Side-chain changes in a helical minibinder against SufU

This site on SufU, a bacterial zinc-dependent sulfurtransferase, mixes aromatic and aliphatic side chains with charged ones. A binder has to cover the greasy surface while compensating the polar groups that it takes out of water.

The target sequence is: MNDLDDLYREIILDHYKNPRNQGVLEGPTVHAQEGFNPLCGDEVTIYAQVEDGVVVDIKITGQGCSISRSSASLMSQAIKGQPIEEVKATVSRFKRMIAVEESEGEPEQIDLRVVGELAALQGVVKFPVRIKCATLPWNTLMIALEDAQAH

The binder has 71 residues and meets the site with two helices. Its starting sequence is: GEAELAELDRMWDTLMDMASRIMARYAELVRLGDDDFSEVDRMEAAADEYFAAFDRKLAAWTRKERAREAQ

In silico complex, binder last:
Amino acid sequence: MNDLDDLYREIILDHYKNPRNQGVLEGPTVHAQEGFNPLCGDEVTIYAQVEDGVVVDIKITGQGCSISRSSASLMSQAIKGQPIEEVKATVSRFKRMIAVEESEGEPEQIDLRVVGELAALQGVVKFPVRIKCATLPWNTLMIALEDAQAH
Amino acid sequence: GEAELAELDRMWDTLMDMASRIMARYAELVRLGDDDFSEVDRMEAAADEYFAAFDRKLAAWTRKERAREAQ
């Protein structure tokens, strides 16, 4: 039995069944962005509340496959309360973990203490069709944060 | 229920096994210098169909669990 694969299954099922930060936000510091993956029909809307360069709250709505829904939930936990600069670093680490961005030089080792439950998504590289499912909420978040930084 | 969760666990194990076989076949073709990846493409399509079946089972299980918890 591969204990790491069992842990990943449990995390994905939990975040699909009990999505964190599900809902909407309204307010003058809330930046909302819709994302859609036409290949699989996944939809997400990210509501990021940004104050003084910090993502102080985040809410997510949408529908989609187990990977896109769990990815959105995991993302929301990883970035809530963080400065935008740290959120950008986390997005980059995630994309390298699932092989969407190349690492220069030596391949990065996965450190579970750094990535936490996000590591549950590293297996998505084995299913190339599902990579876009995993990245959709993260790409949508970055658009919302770029909007927040423009103001 | 326990029976449905156990089936999801078995389907996940099957998915991981399918992925391992795809990776092994890909590596073998590269080692042999064979550039015909049509078999790998078919294996990936089959794995994605199985993943879709897993997703349907997961959605059904989730609906039942949410209904039970709402009581």
């Amino acid at each position: 039995m591969n204990d790491l694969d069992d842990l990943y299954r449990e995390i994905i099922l939990d975040h699909y069944k009990n999505p964190r930060n599900q809902g909407v936000l309204e307010g003058p510091t809330v930046h909302a962005q819709e994302g859609f993956n036409p290949l699989c029909g996944d939809e997400v809307t990210i509501y990021a509340q940004v104050e003084d360069g910090v993502v102080v709250d985040i809410k997510i709505t949408g529908q989609g496959c187990s990977i896109s829904r769990s990815s959105a939930s995991l993302m929301s936990q990883a970035i809530k309360g963080q400065p935008i600069e740290e959120v950008k670093a986390t997005v980059s680490r995630f994309k390298r973990m699932i092989a969407v961005e190349e690492s220069e030089g030596e391949p990065e080792q996965i450190d579970l203490r750094v990535v936490g439950e996000l590591a549950a998504l590293q297996g998505v590289v084995k299913f190339p069709v599902r990579i876009k499912c995993a990245t959709l909420p993260w790409n949508t978040l970055m658009i919302a944060l770029e909007d927040a930084q423009a103001h | 229920g326990e029976a449905e969760l156990a089936e999801l666990d078995r389907m996940w194990d099957t998915l991981m096994d399918m992925a391992s076989r795809i990776m092994a076949r890909y590596a073998e073709l590269v080692r042999l210098g064979d550039d015909d990846f049509s078999e790998v493409d078919r294996m990936e399509a089959a794995a994605d169909e199985y993943f879709a079946a897993f997703d349907r089972k997961l959605a059904a299980w989730t609906r039942k669990e949410r209904a039970r918890e709402a009581q």

All structures and outcomes here come from computation, and none has been checked by experiment. Each mutant is compared with the parent sequence, meaning the best design up to that point.

1. F51Y adds a hydroxyl to binder Phe51, which lies in helix 2 against target Ile67, Phe127 and Arg130. The mutant is predicted to bind more weakly. Its placement is uncertain, but burying a hydroxyl among largely nonpolar neighbours is probably costly.

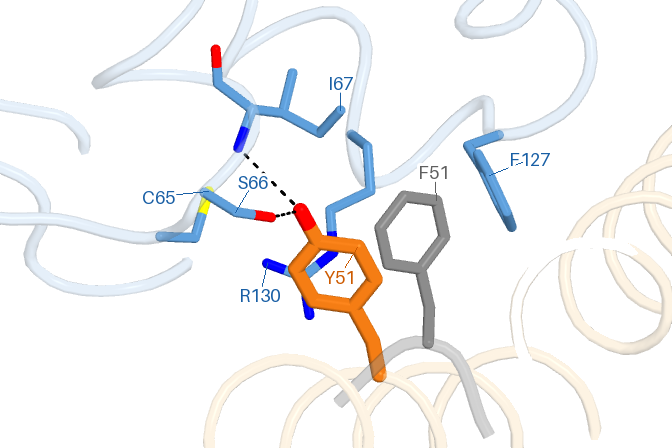
F51Y is shown with the old side chain in gray, the new one in orange, and target residues including Ile67, Phe127 and Arg130 in blue. Throughout, dashed lines are the polar contacts of just the one model drawn; the text goes by what most predictions agree on, which may be fewer bonds.

2. L58F puts a ring in place of binder Leu58, a helix 2 residue touching target Leu13 and Tyr16. Predicted binding weakens. No reliable pose emerges, and the ring may be too bulky for the space.

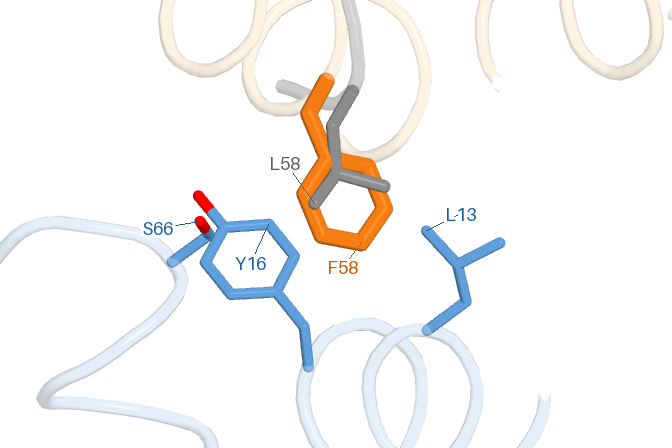
L58F appears beside target Leu13, Tyr16 and Ser66.

3. L58Y offers tyrosine to the same target pair, Leu13 and Tyr16. This mutant is predicted to bind much more weakly. It cannot be placed with confidence; the hydroxyl may add a desolvation cost to the ring's bulk.

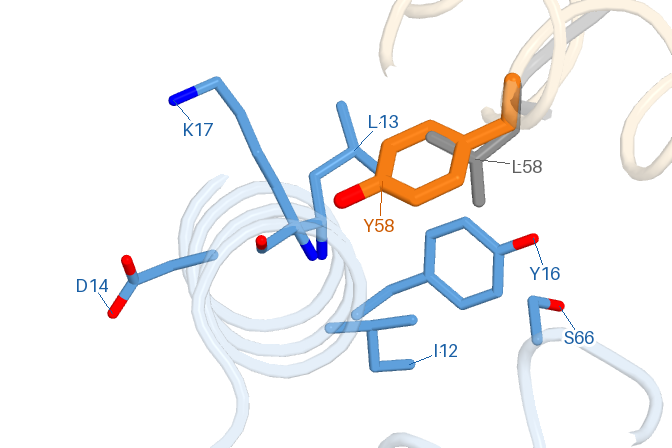
L58Y is laid onto the parent's pose near target Leu13, Tyr16, Lys17 and Ser66.

4. W12Y shrinks binder Trp12 in helix 1, which rests on target Arg9 and Ile12. The prediction is for weaker binding. The new contacts are unresolved, though tyrosine plausibly covers less of this surface than the indole does.

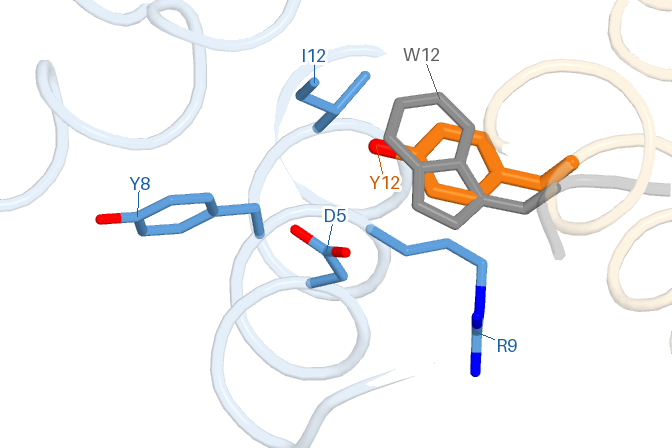
W12Y is drawn with target Asp5, Tyr8, Arg9 and Ile12.

5. A19G removes the methyl of binder Ala19, in helix 1 against target Lys126 and Phe127. The mutant is predicted to bind much more tightly and becomes the parent sequence. Glycine only grazes those residues, while binder Ser20 gains a hydrogen bond to target Lys126. Binder Asp55 also reaches target Cys65, although binder Trp12 leaves target Ile12. Losing the methyl probably lets the helix seat better, outweighing glycine's usual cost to helix stability.

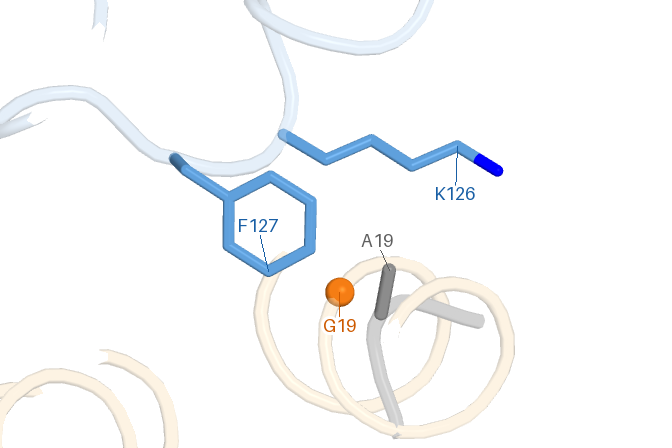
A19G faces target Lys126 and Phe127.

6. D48Y replaces binder Asp48 in helix 2, a salt-bridge partner of target Arg130. Predicted binding is essentially unchanged, and the parent keeps aspartate. The tyrosine lies against target Val129, so new packing may offset the lost ion pair.

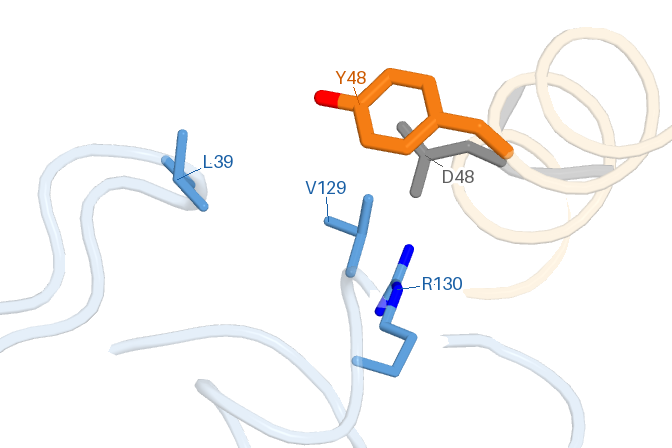
D48Y is shown with target Leu39, Val129 and Arg130.

7. L58W brings an indole to binder position 58, where leucine now contacts target Tyr16. Binding is predicted to be much weaker. There is no dependable pose, but the result fits a space that excludes aromatic side chains.

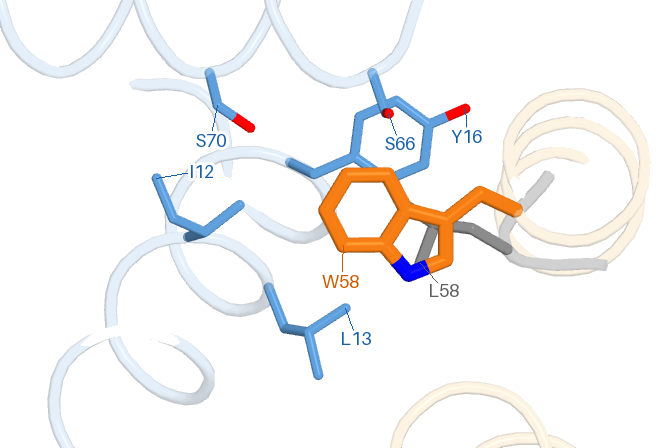
L58W sits among target Ile12, Leu13, Tyr16, Ser66 and Ser70.

8. T62I changes binder Thr62, in helix 2 against target Tyr16 and Lys17. The mutant is predicted to bind much more weakly, and its position is unclear. Isoleucine keeps the beta branch, which suggests that the extra size or the missing hydroxyl is responsible.

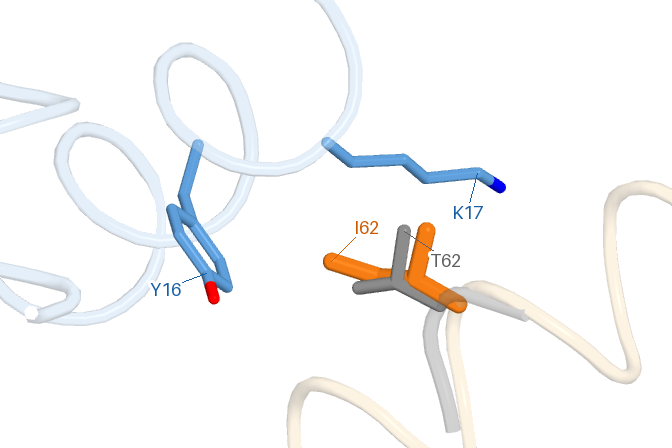
T62I appears next to target Tyr16 and Lys17.

9. A59Y enlarges binder Ala59, a helix 2 residue that just brushes target Tyr16. Predicted binding stays about level, so alanine remains. Tyrosine makes equally little contact, as one would expect at the rim of an interface.

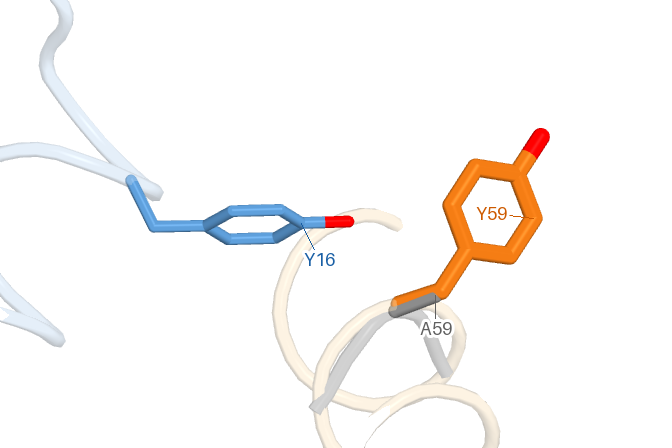
A59Y is drawn beside target Tyr16.

10. D55L removes the carboxylate of binder Asp55 in helix 2. On the target, this aspartate touches Cys65, hydrogen bonds to the backbone and side chain of Ser66, and pairs with Arg130. Much weaker binding is predicted. The mutant has no trustworthy pose, and the likely cause is that leucine can supply none of those polar bonds.

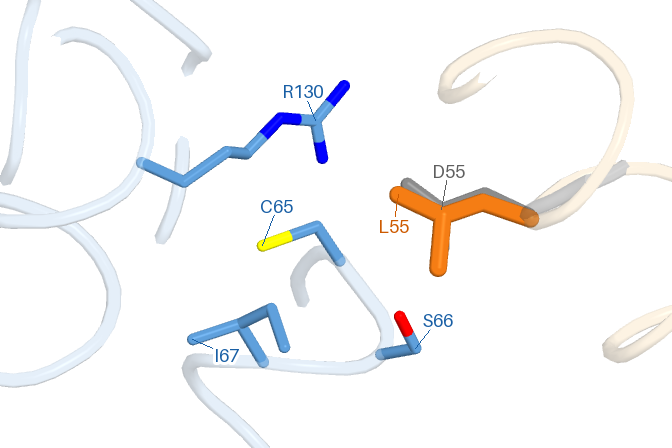
D55L is laid onto the parent's pose with target Cys65, Ser66, Ile67 and Arg130.

11. E69A trims binder Glu69, which forms a salt bridge with target Lys17 from the end of helix 2. The mutant is predicted to bind much more weakly. Alanine makes no lasting target contact, and although binder Trp12 regains target Ile12, that apparently cannot replace the ion pair.

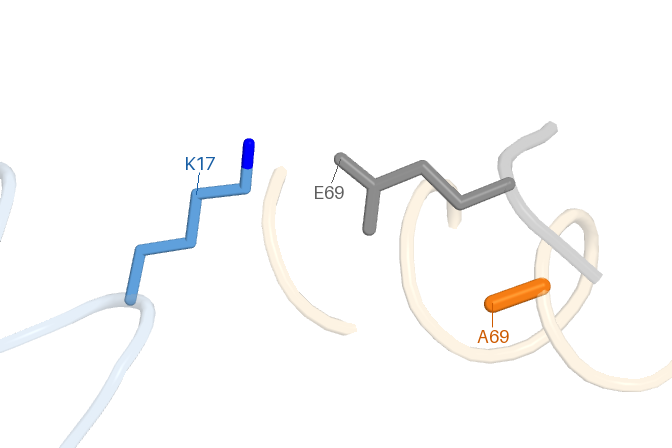
E69A is shown with target Lys17.

12. E69Y exchanges the same partner of target Lys17 for a large, neutral ring. Again the prediction is much weaker binding. Tyrosine finds no steady hold, and binder Thr62 loses contact with target Lys17, suggesting that size is no substitute for charge.

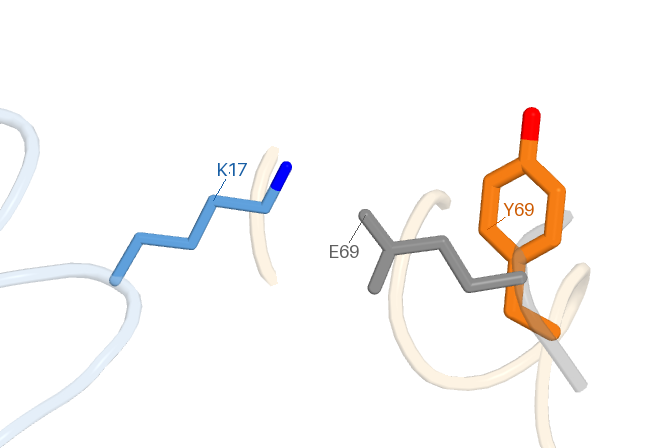
E69Y appears with target Lys17.

13. T62R places a long cation where binder Thr62 meets target Tyr16 and Lys17. Predicted binding falls sharply. The pose is uncertain, but crowding would explain both this mutant and the isoleucine one, and repulsion from target Lys17 may add to it.

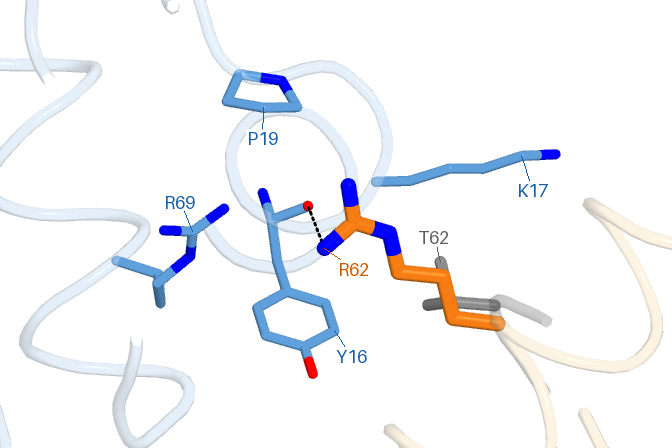
T62R is drawn with target Tyr16, Lys17, Pro19 and Arg69.

14. E69H substitutes an imidazole for the binder carboxylate paired with target Lys17. This mutant is predicted to bind much more weakly. Histidine makes no persistent contact, so all three replacements point to a need for negative charge here.

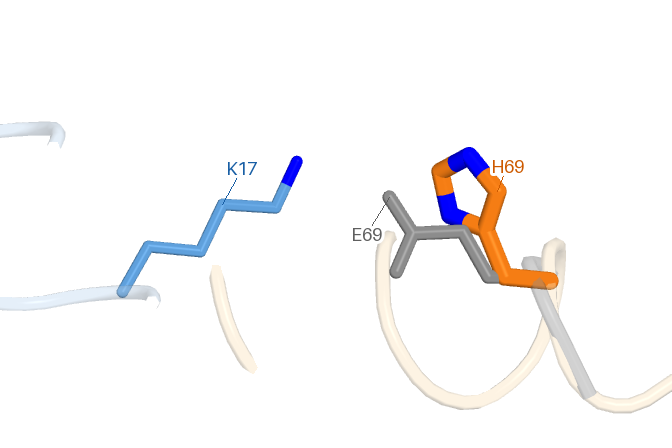
E69H is shown near target Lys17.

15. R66H alters binder Arg66 in helix 2, which hydrogen bonds to the backbone of target Lys17 and lies near the like charge of target Arg69. The mutant is predicted to bind more tightly, and the change joins A19G in the parent sequence. Histidine keeps the hydrogen bond, packs against that lysine and removes the close pairing of positive charges. The packing may matter, since the two arginines also separate in D48Y and A59Y without a net benefit.

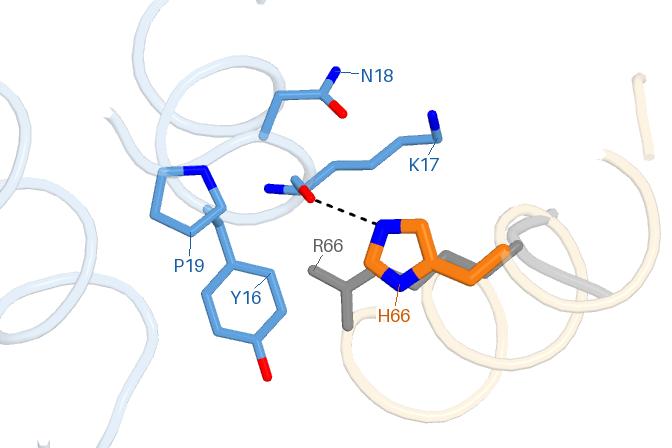
R66H appears beside target Tyr16, Lys17, Asn18 and Pro19.

16. D9R reverses the charge of binder Asp9 in helix 1, which touches target Arg9 and forms a salt bridge with it. Binding is predicted to be much tighter, and this change is carried forward too. The new arginine pairs with target Glu10 while still lying against target Arg9, despite their like charges. Binder Trp12 gains target Ile67, and binder Ala47 loses target Phe127. The new bridge and shifted packing presumably outweigh the repulsion.

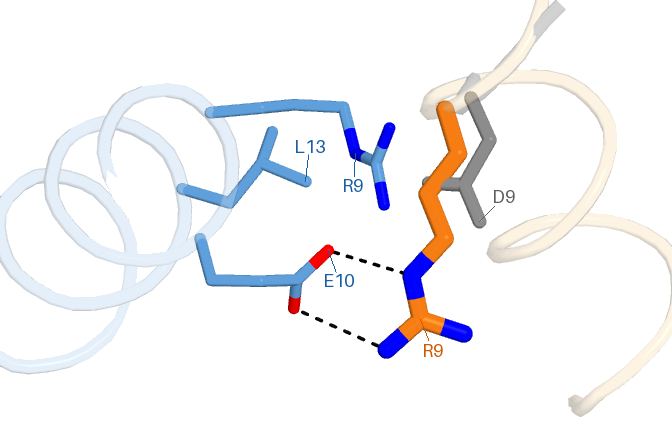
D9R is drawn with target Arg9, Glu10 and Leu13.

17. G19I puts a branched side chain at binder Gly19, which only skims target Lys126 and Phe127. The mutant is predicted to bind much more weakly. Isoleucine packs against both, but binder Ser20 loses its hydrogen bond to target Lys126. Meanwhile binder Asp48 pairs with target Arg130, and binder Leu58 trades target Ser66 for Leu13. As with alanine, a side chain here seems to prop the helix out of its preferred seat.

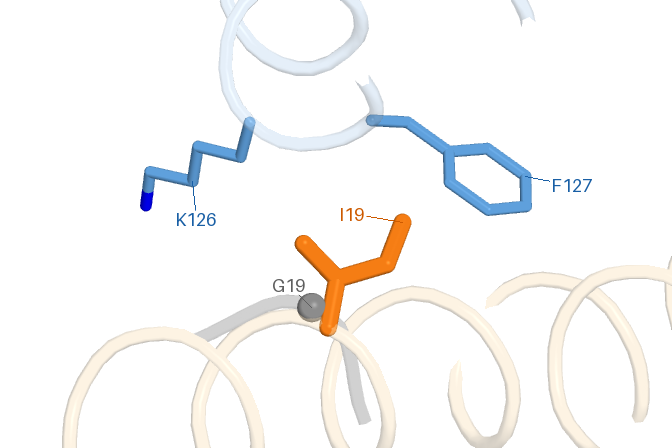
G19I faces target Lys126 and Phe127.

The best design combines A19G, R66H and D9R. Its interface is confidently modelled, and it is predicted to bind much more tightly than the starting design. Its sequence is: GEAELAELRRMWDTLMDMGSRIMARYAELVRLGDDDFSEVDRMEAAADEYFAAFDRKLAAWTRKEHAREAQ

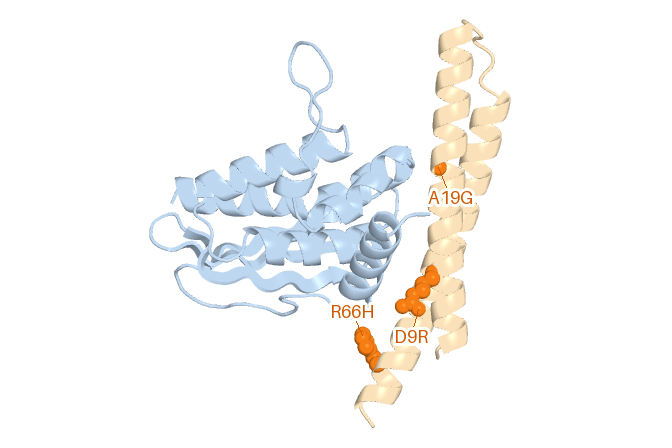
The final complex shows the target in pale blue and the binder in pale orange, with orange spheres marking D9R, A19G and R66H.

The predictions favor a closely fitted nonpolar core. Binder Phe51 covers target Ile67 and Phe127, and binder Trp12 spans target Arg9, Ile12 and Ile67. Against target Tyr16, the modest side chains of binder Leu58 and Thr62 are preferred. Glycine suits binder position 19, apparently by letting neighbouring Ser20 reach target Lys126.

Around that core, the predictions favor specific polar partners: binder Asp55 for target Ser66 and Arg130, binder His66 and Glu69 for target Lys17, and binder Arg9 for target Glu10. Binder positions 48 and 59 accept tyrosine without benefit. The choices to avoid in the binder are tyrosine at 12 or 51, aromatic rings at 58, added bulk at 19 or 62, and loss of the carboxylate at 55 or 69.